Designing a nanobody against Listeria Lin2157

A histidine on a helix marks one edge of the site considered here on Lin2157, a protein from Listeria. The rest of the site takes in more of that helix, several strands and their neighbouring loops. The binder is a nanobody with three variable loops, CDR1 to CDR3, and numbering is sequential along each chain. All structures and outcomes are computed predictions, with no binding experiment behind them.

Target sequence: MVKVTYDGVYVLSVKEDVPAAGILHAGDLITEIDGQSFKSSQEFIDYIHSKKVGDTVKIKYKHGNKNEEASIKLTAIDKKGTPGIGITLVDDLEHHHHHH

Starting nanobody: QVQLVESGGGVVQPGRSLRLSCAASGSISSIIDMGWYRQAPGKQRELVASITIGSGKTNYADSVKGRFTISRDNSKNTMYLQMNSLKPEDTAVYYCYAAAPKNYDGDFALAILYWGQGTQVTVSS

This is the structural model for those sequences.
Amino acid sequence: MVKVTYDGVYVLSVKEDVPAAGILHAGDLITEIDGQSFKSSQEFIDYIHSKKVGDTVKIKYKHGNKNEEASIKLTAIDKKGTPGIGITLVDDLEHHHHHH
Amino acid sequence: QVQLVESGGGVVQPGRSLRLSCAASGSISSIIDMGWYRQAPGKQRELVASITIGSGKTNYADSVKGRFTISRDNSKNTMYLQMNSLKPEDTAVYYCYAAAPKNYDGDFALAILYWGQGTQVTVSS
Repeated sequence: MVKVTYDGVYVLSVKEDVPAAGILHAGDLITEIDGQSFKSSQEFIDYIHSKKVGDTVKIKYKHGNKNEEASIKLTAIDKKGTPGIGITLVDDLEHHHHHH
Repeated sequence: QVQLVESGGGVVQPGRSLRLSCAASGSISSIIDMGWYRQAPGKQRELVASITIGSGKTNYADSVKGRFTISRDNSKNTMYLQMNSLKPEDTAVYYCYAAAPKNYDGDFALAILYWGQGTQVTVSS
């Protein structure tokens, strides 16, 4: 039986020409937003969607072994004006095999 | 569903090269990204390299830039990782992955990952 552990939101890619470009990179792990942790990628996404384009969110993330913080201004990520950071993220990177 | 099969791992001396392959089959038309993660004993899983399907834009971890090259052969549905100037710290299980959109709306959002079984790379003198 494989045990799945939720680590946070992993950044898979970052859109060009968004405020997050050059701040977040593929492989970063986001752990907090506006001082709050979250239990799922959906909670993270829902929080961002409750904001408006032009709002700023403060994130904590791991870049390699370093803990970082940044403020990121939200932009429209689609033609409907949906606020977002402009990243593709993954739900988890599980894959502990059960070894004994 | 997407199936991924890695090959090309092995044991090599420092300074040598290896080429990993990842062959994809199944429902591959939905894939938007492919790449490699690696995990060494006692360390966190780390992104090594990725390539965006379509544009061919690549990404590399800082620790491998200039030494590793990711590429893809569309005609064979196969992705490659050329690993040059290998160091002992490159020792890890290398996993290929493929990403498909979970909530498709035409922009970057949430993805599902499909994984290969992994291939061991050991660099020792």

Each trial mutates the incumbent, the best binder so far. The first incumbent is the starting nanobody, which has no reliable modelled position on the target.

Trial 1. Could D107V, in CDR3, give the binder a tighter hold on the target?

Result: No, a looser hold is predicted. An acid gives way to a small hydrophobic side chain, but neither version docks convincingly, so contacts cannot explain the loss.

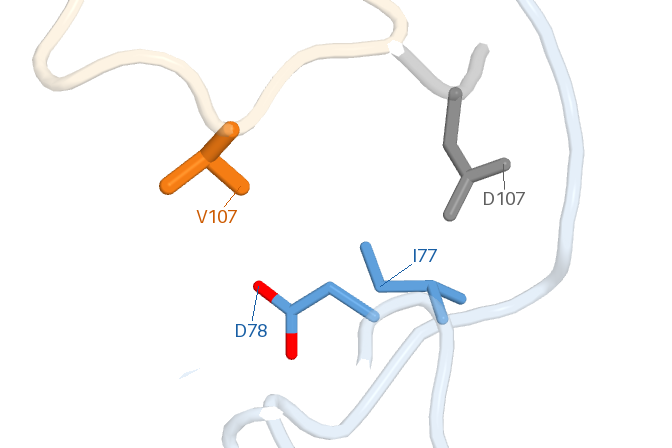
D107V is overlaid near target I77 and D78, with the old side chain gray, the new one orange and target residues blue. Only one of the repeated predictions is pictured each time, with dashes for its possible hydrogen bonds; the description keeps to bonds found in a majority of the models.

Trial 2. How would you characterise the effect of D33N, in CDR1, on binding?

Result: Favourable: predicted binding improves, and D33N is kept. The binder now takes a definite position, with N33 against target L12. The mutation preserves size while removing a charge, which plausibly suits a hydrophobic neighbour.

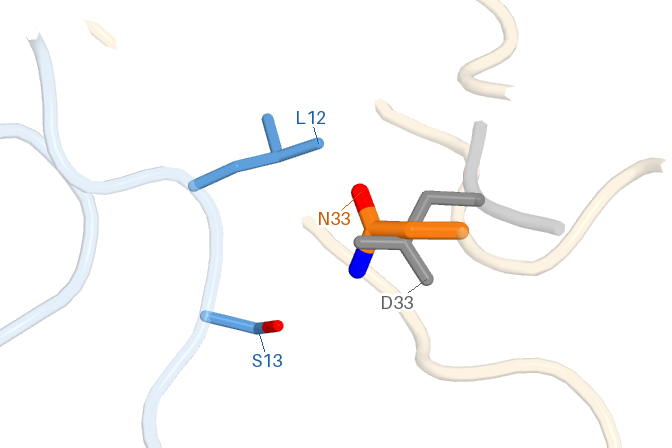
D33N is shown beside target L12 and S13.

Trial 3. Were the binder to carry S50W/F108T/A111I, how would it fare against the target?

Result: Likely worse than the incumbent. Beforehand, S50 in CDR2 grazes target A26, F108 in CDR3 grazes target T88, and A111 shares a backbone hydrogen bond with target L89. The variant cannot be placed reliably. Added bulk at 50 or 111 may crowd the interface, though neither mutation is isolated.

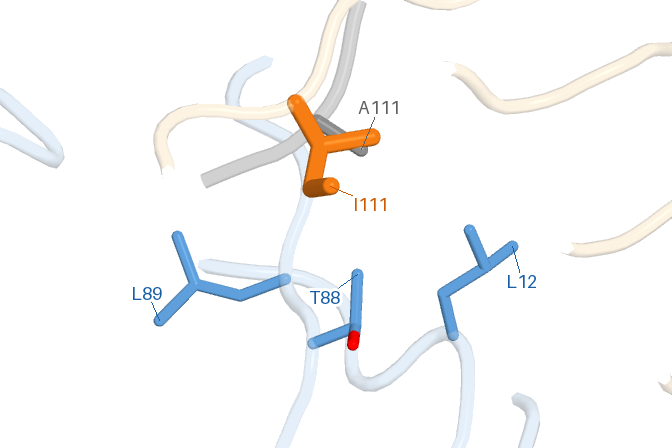
A111I is overlaid near target L12, T88 and L89.

Trial 4. What does F108G/A111I do to the strength of the complex?

Result: It is predicted to weaken it. The light touch on target T88 and the backbone bond to target L89 give way to an uncertain placement. A111I recurs here, suggesting that a branched side chain fits poorly where the backbones meet, but a flexible glycine at 108 could also be responsible.

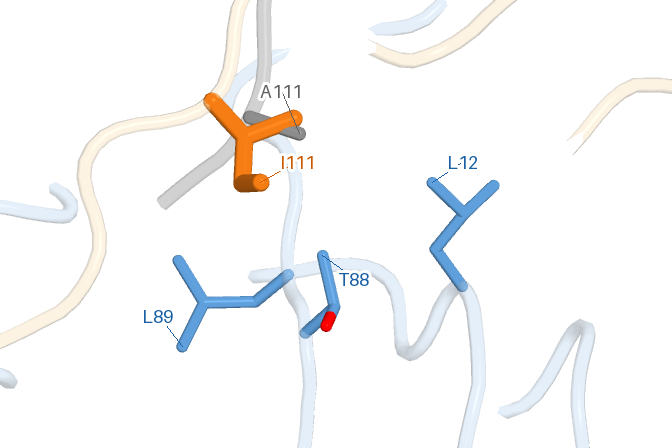
A111I is superposed beside target L12, T88 and L89.

Trial 5. A quick check on A99M, in CDR3: gain, loss or wash?

Result: A predicted loss. Binder A99 only brushes target L12, and with methionine there is no dependable docking. The space may be too small for a long side chain, even a hydrophobic one.

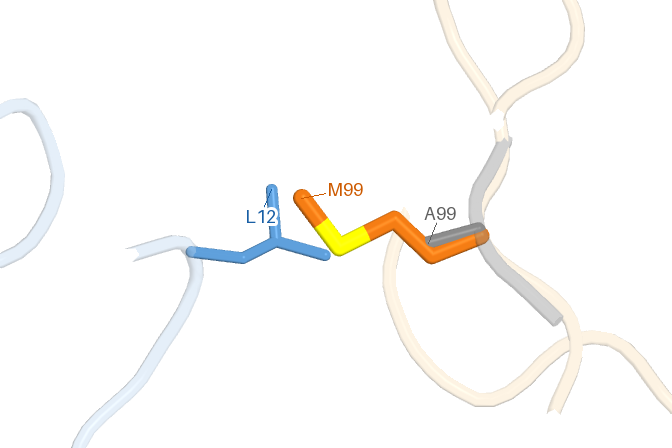
A99M is overlaid next to target L12.

Trial 6. Could F108P/A109E/I112L, all in CDR3, tighten the binder's hold?

Result: Yes, a far tighter hold is predicted, and all three are kept. Where A109 skims target I87 and L89, E109 lies against target I45 and I77, hydrogen bonds to H49 and pairs its backbone with that of L89. Glutamate offers both a carbon stem for the isoleucines and a polar tip for the histidine.

Proline at 108 grazes target T88 as phenylalanine did, position 112 makes no lasting contact in either form, and binder L110 gains contact with target S41. The contacts point to E109, although this trial cannot separate the three mutations.

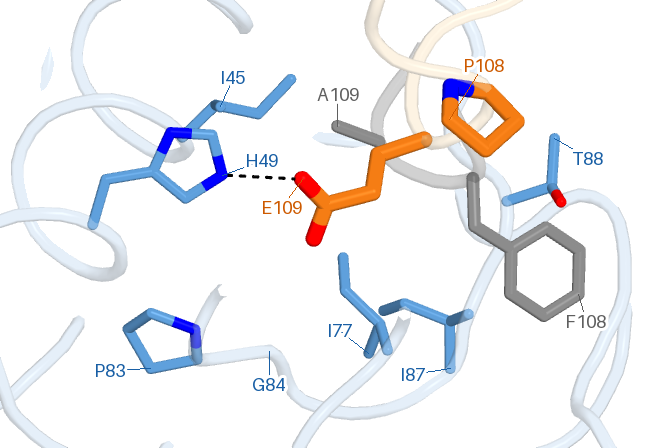
A109E and F108P are shown with target I45, H49, I77, I87 and T88.

Trial 7. How would you describe the effect of N33D/K102A on binding?

Result: Unfavourable: computed binding suffers. Binder position 33 trades its packing against target L12 for a hydrogen bond to S13, and alanine at 102 in CDR3 removes a salt bridge to target D91. Binder E109 also leaves target H49 for the backbone of I85 and G86. Trial 2 casts suspicion on D33, but either mutation could contribute.

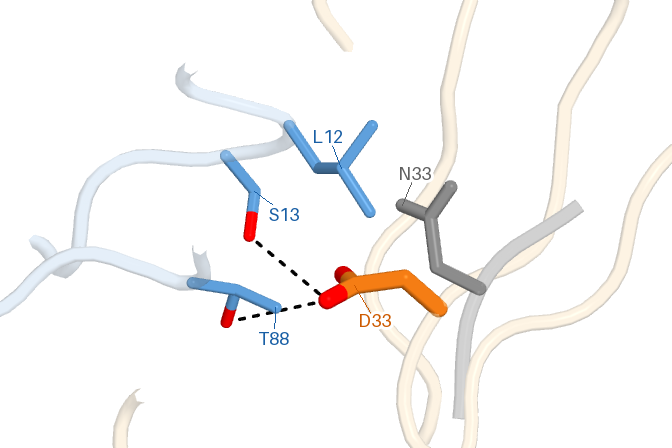
N33D is shown with target L12, S13 and T88.

Trial 8. Were the binder to carry E109L, how would it compare with the incumbent?

Result: It is expected to bind less well. Leucine keeps the contact with target I77 and the backbone bond to L89, but loses I45 and the hydrogen bond to H49. A new salt bridge from binder K57 to target E16 does not compensate. Hydrophobic bulk alone seems a poor substitute for glutamate's reach and polar tip.

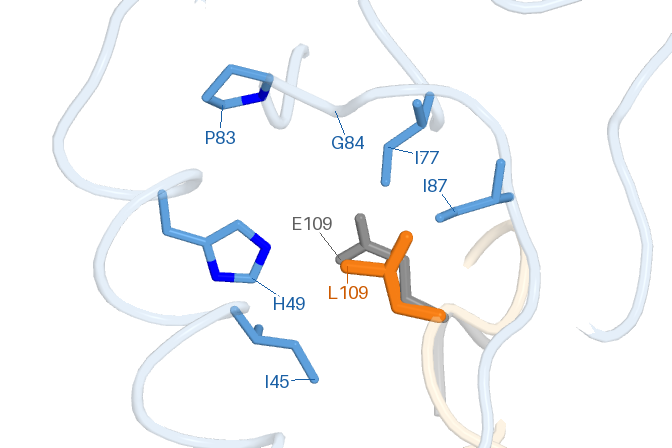
E109L is shown among target I45, H49, I77 and I87.

Trial 9. What does Y97L, at the base of CDR3, do to the strength of the complex?

Result: It weakens the modelled complex. Tyrosine rests on target L12, whereas leucine makes no stable contact, probably because it is too short. New contacts from binder R45 to target Y10 and from binder K102 to target D91 do not offset this.

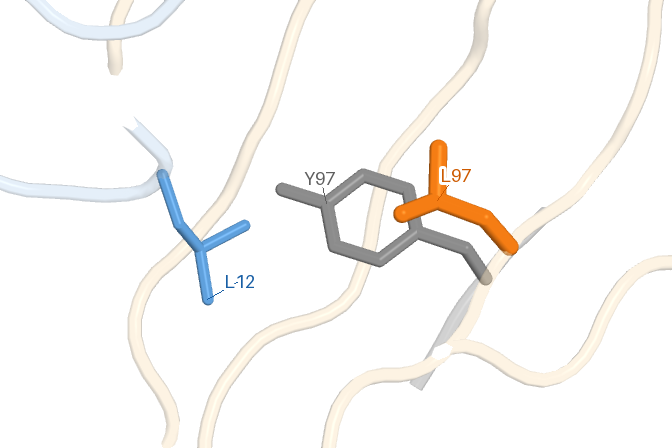
Y97L is shown beside target L12.

Trial 10. Is N33R/K57M/N59Y a gain, a loss or a wash?

Result: A large predicted loss. In the incumbent, N33 meets target L12, while in CDR2 K57 brushes target V14 and E16 and N59 rests on target A26. The variant has no trustworthy placement. Two compact amides become bulky and a positive charge near E16 disappears, so several causes are possible.

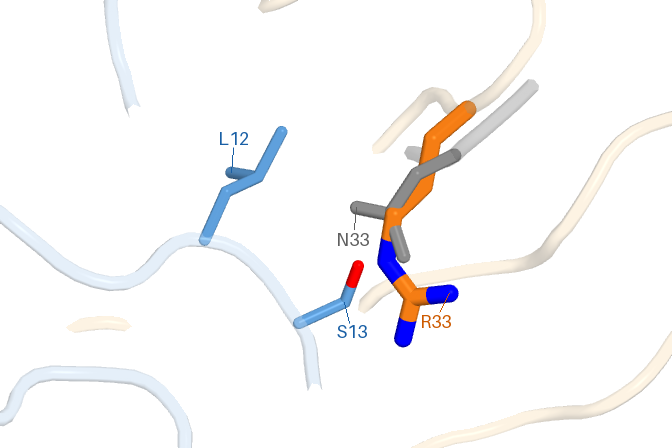
N33R is shown with target L12 and S13.

Trial 11. Could S50D, in CDR2, give the binder a firmer grip?

Result: No, the predicted grip is looser. Position 50 swaps a faint contact with target A26 for one with S13. Binder L47 and N59 lose target G27 and A26 respectively, and binder E109 exchanges its bond to target H49 for contacts with G84 and I85. Binder R45 gains target H95, but the added charge appears to unsettle the wider interface.

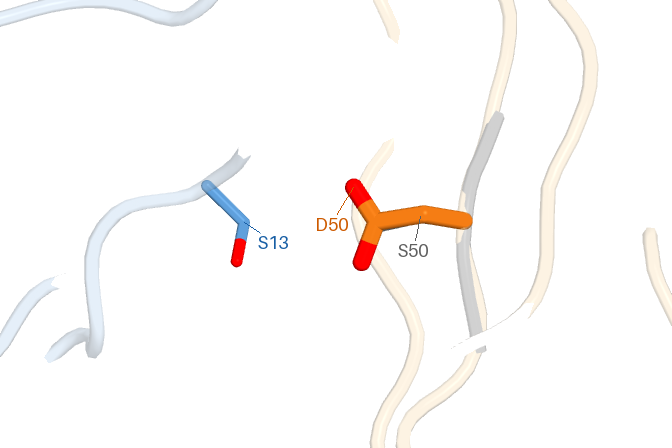
S50D is overlaid near target S13.

Trial 12. How would you characterise the effect of Y104P/L110I, both in CDR3?

Result: Favourable: modelled binding improves, and both are carried forward. L110 lies against target S41, I45 and L89, while I110 covers S41, Q42 and I45, all on the helix. Binder D107 gains a hydrogen bond to target Q42, and binder R45 meets target E94 and H95. Position 104 has no lasting contact before or after. Isoleucine may fit the helix better, or proline may steady the loop.

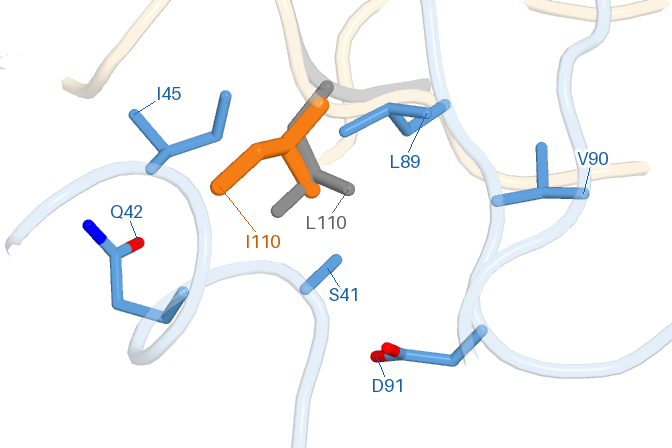
L110I is shown with target S41, Q42, I45 and L89.

Trial 13. Were the binder to carry M34I/T52D/D107R, one in each CDR, how would it fare?

Result: Likely better than the incumbent, which it replaces. D107 bonds to target Q42 and lies against I45 and H49, but sits close to the like charge of target D46. R107 merely skims target H49 and D78. Position 34 stays out of steady contact, and 52 still grazes target S13.

Elsewhere, binder D62 and the P108 backbone gain hydrogen bonds to target H63 and T88, while binder A99 loses target L12 and binder K102 loses its salt bridge. Relief of repulsion may help, but it is not isolated, and removing the same charge did not help the undocked starting design in trial 1.

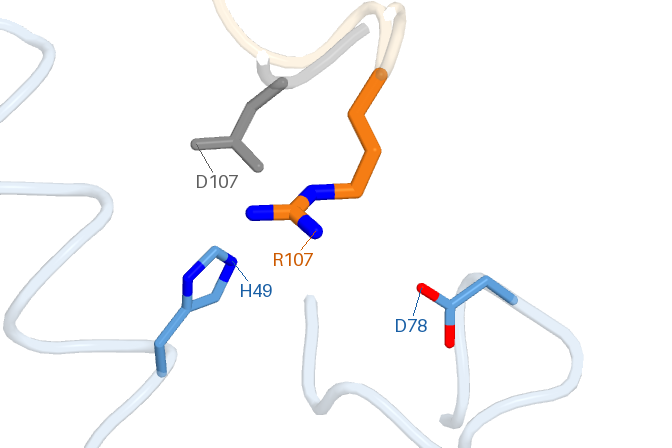
D107R is overlaid near target H49 and D78.

Trial 14. What does N33Y/K57R/R107F do to the strength of the complex?

Result: It weakens it, according to the prediction. Y33 keeps target L12, adds S13 and T88, and hydrogen bonds to the latter. R57 adds a salt bridge to the existing contact with target E16. F107 replaces arginine's light touches with packing against target K15, I77, G86 and I87. These richer contacts do not explain the decline.

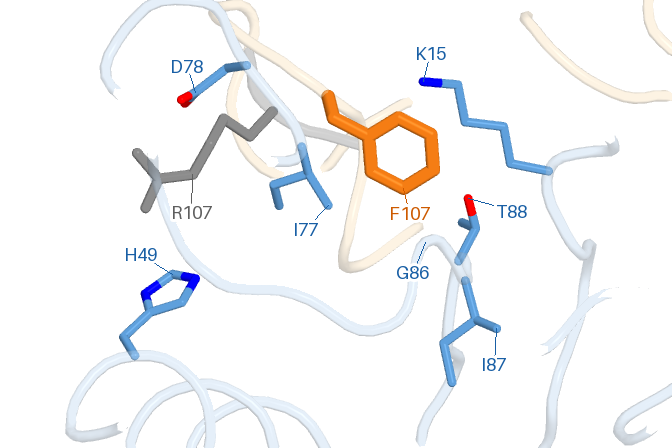
R107F is shown among target K15, H49, I77, D78, G86 and I87.

Trial 15. A quick check on N33L: gain, loss or wash?

Result: A large predicted loss. Leucine retains target L12 and adds S13. Binder K57 and K102 gain salt bridges to target E16 and D91, while framework Y37 loses target L93. That hardly accounts for so steep a drop, but this single mutation suggests that asparagine's polarity or shape matters even beside a leucine.

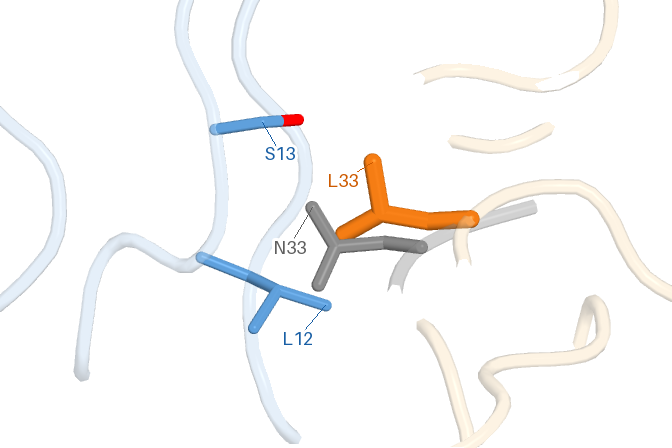
N33L is shown beside target L12 and S13.

Trial 16. Could N103D/G106R, in CDR3, give the binder a tighter hold?

Result: Yes, a tighter hold is predicted, and both are kept. Position 103 gives up a faint contact with target Q42, and 106, previously out of contact, just reaches target H49. The larger change is next door: binder R107 now lies along target Q42 and I45 and forms a salt bridge with D46, although binder P108 loses its bond to target T88. The pair may act indirectly, by repositioning the loop.

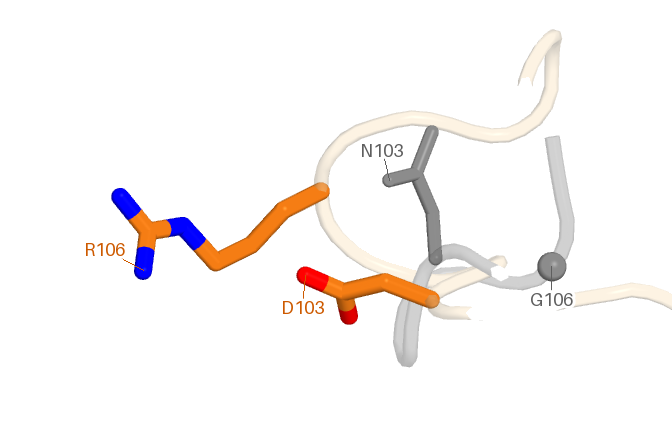
G106R and N103D are overlaid, with no target residue near enough to draw.

The design from trial 16 is the best overall, with a confidently modelled interface and far better predicted binding than the start. It carries D33N/M34I/T52D/N103D/Y104P/G106R/D107R/F108P/A109E/L110I/I112L.

Final nanobody: QVQLVESGGGVVQPGRSLRLSCAASGSISSIINIGWYRQAPGKQRELVASIDIGSGKTNYADSVKGRFTISRDNSKNTMYLQMNSLKPEDTAVYYCYAAAPKDPDRRPEIALLYWGQGTQVTVSS

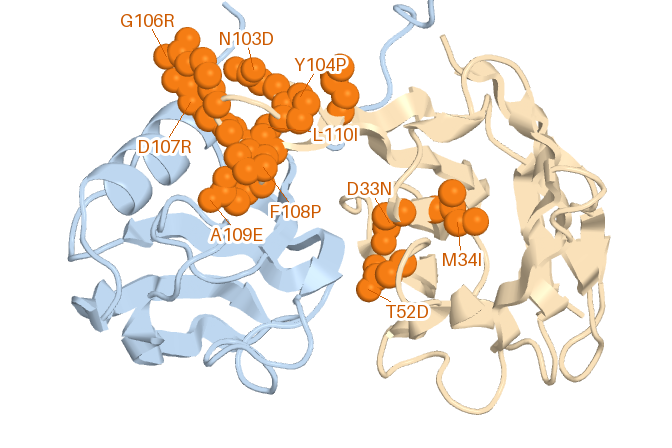
The whole final complex is shown with the target pale blue, the binder pale orange and side chains that differ from the start as orange spheres.

The predictions favour a CDR3 that pairs its backbone with target L89, through binder positions 109 and 111, while its side chains cover the helix. They prefer glutamate at 109, reaching target I45, I77 and H49. The best design also has a branched hydrophobic residue at 110 and arginine at 107 opposite target D46, though both arrived with other mutations.

Around target L12, the predictions favour a compact, neutral, polar asparagine at binder 33, tyrosine at 97 and a small residue at 99, with binder L113 completing the patch. Binder L47 and N59 cover target A26, and binder K57 meets target E16. Framework Y37, R45, Y95 and W115 gather around target L93 and H95, which appear to belong to a purification tag, so those contacts may not carry over to the natural protein.

The predictions argue against aspartate or leucine at binder 33, aspartate at 50, leucine at 97 or 109, and methionine at 99. Bulky residues at 33, 50 and 111 are also suspect, though tried only in combination. On this target, extra contacts and salt bridges do not by themselves mean better predicted binding.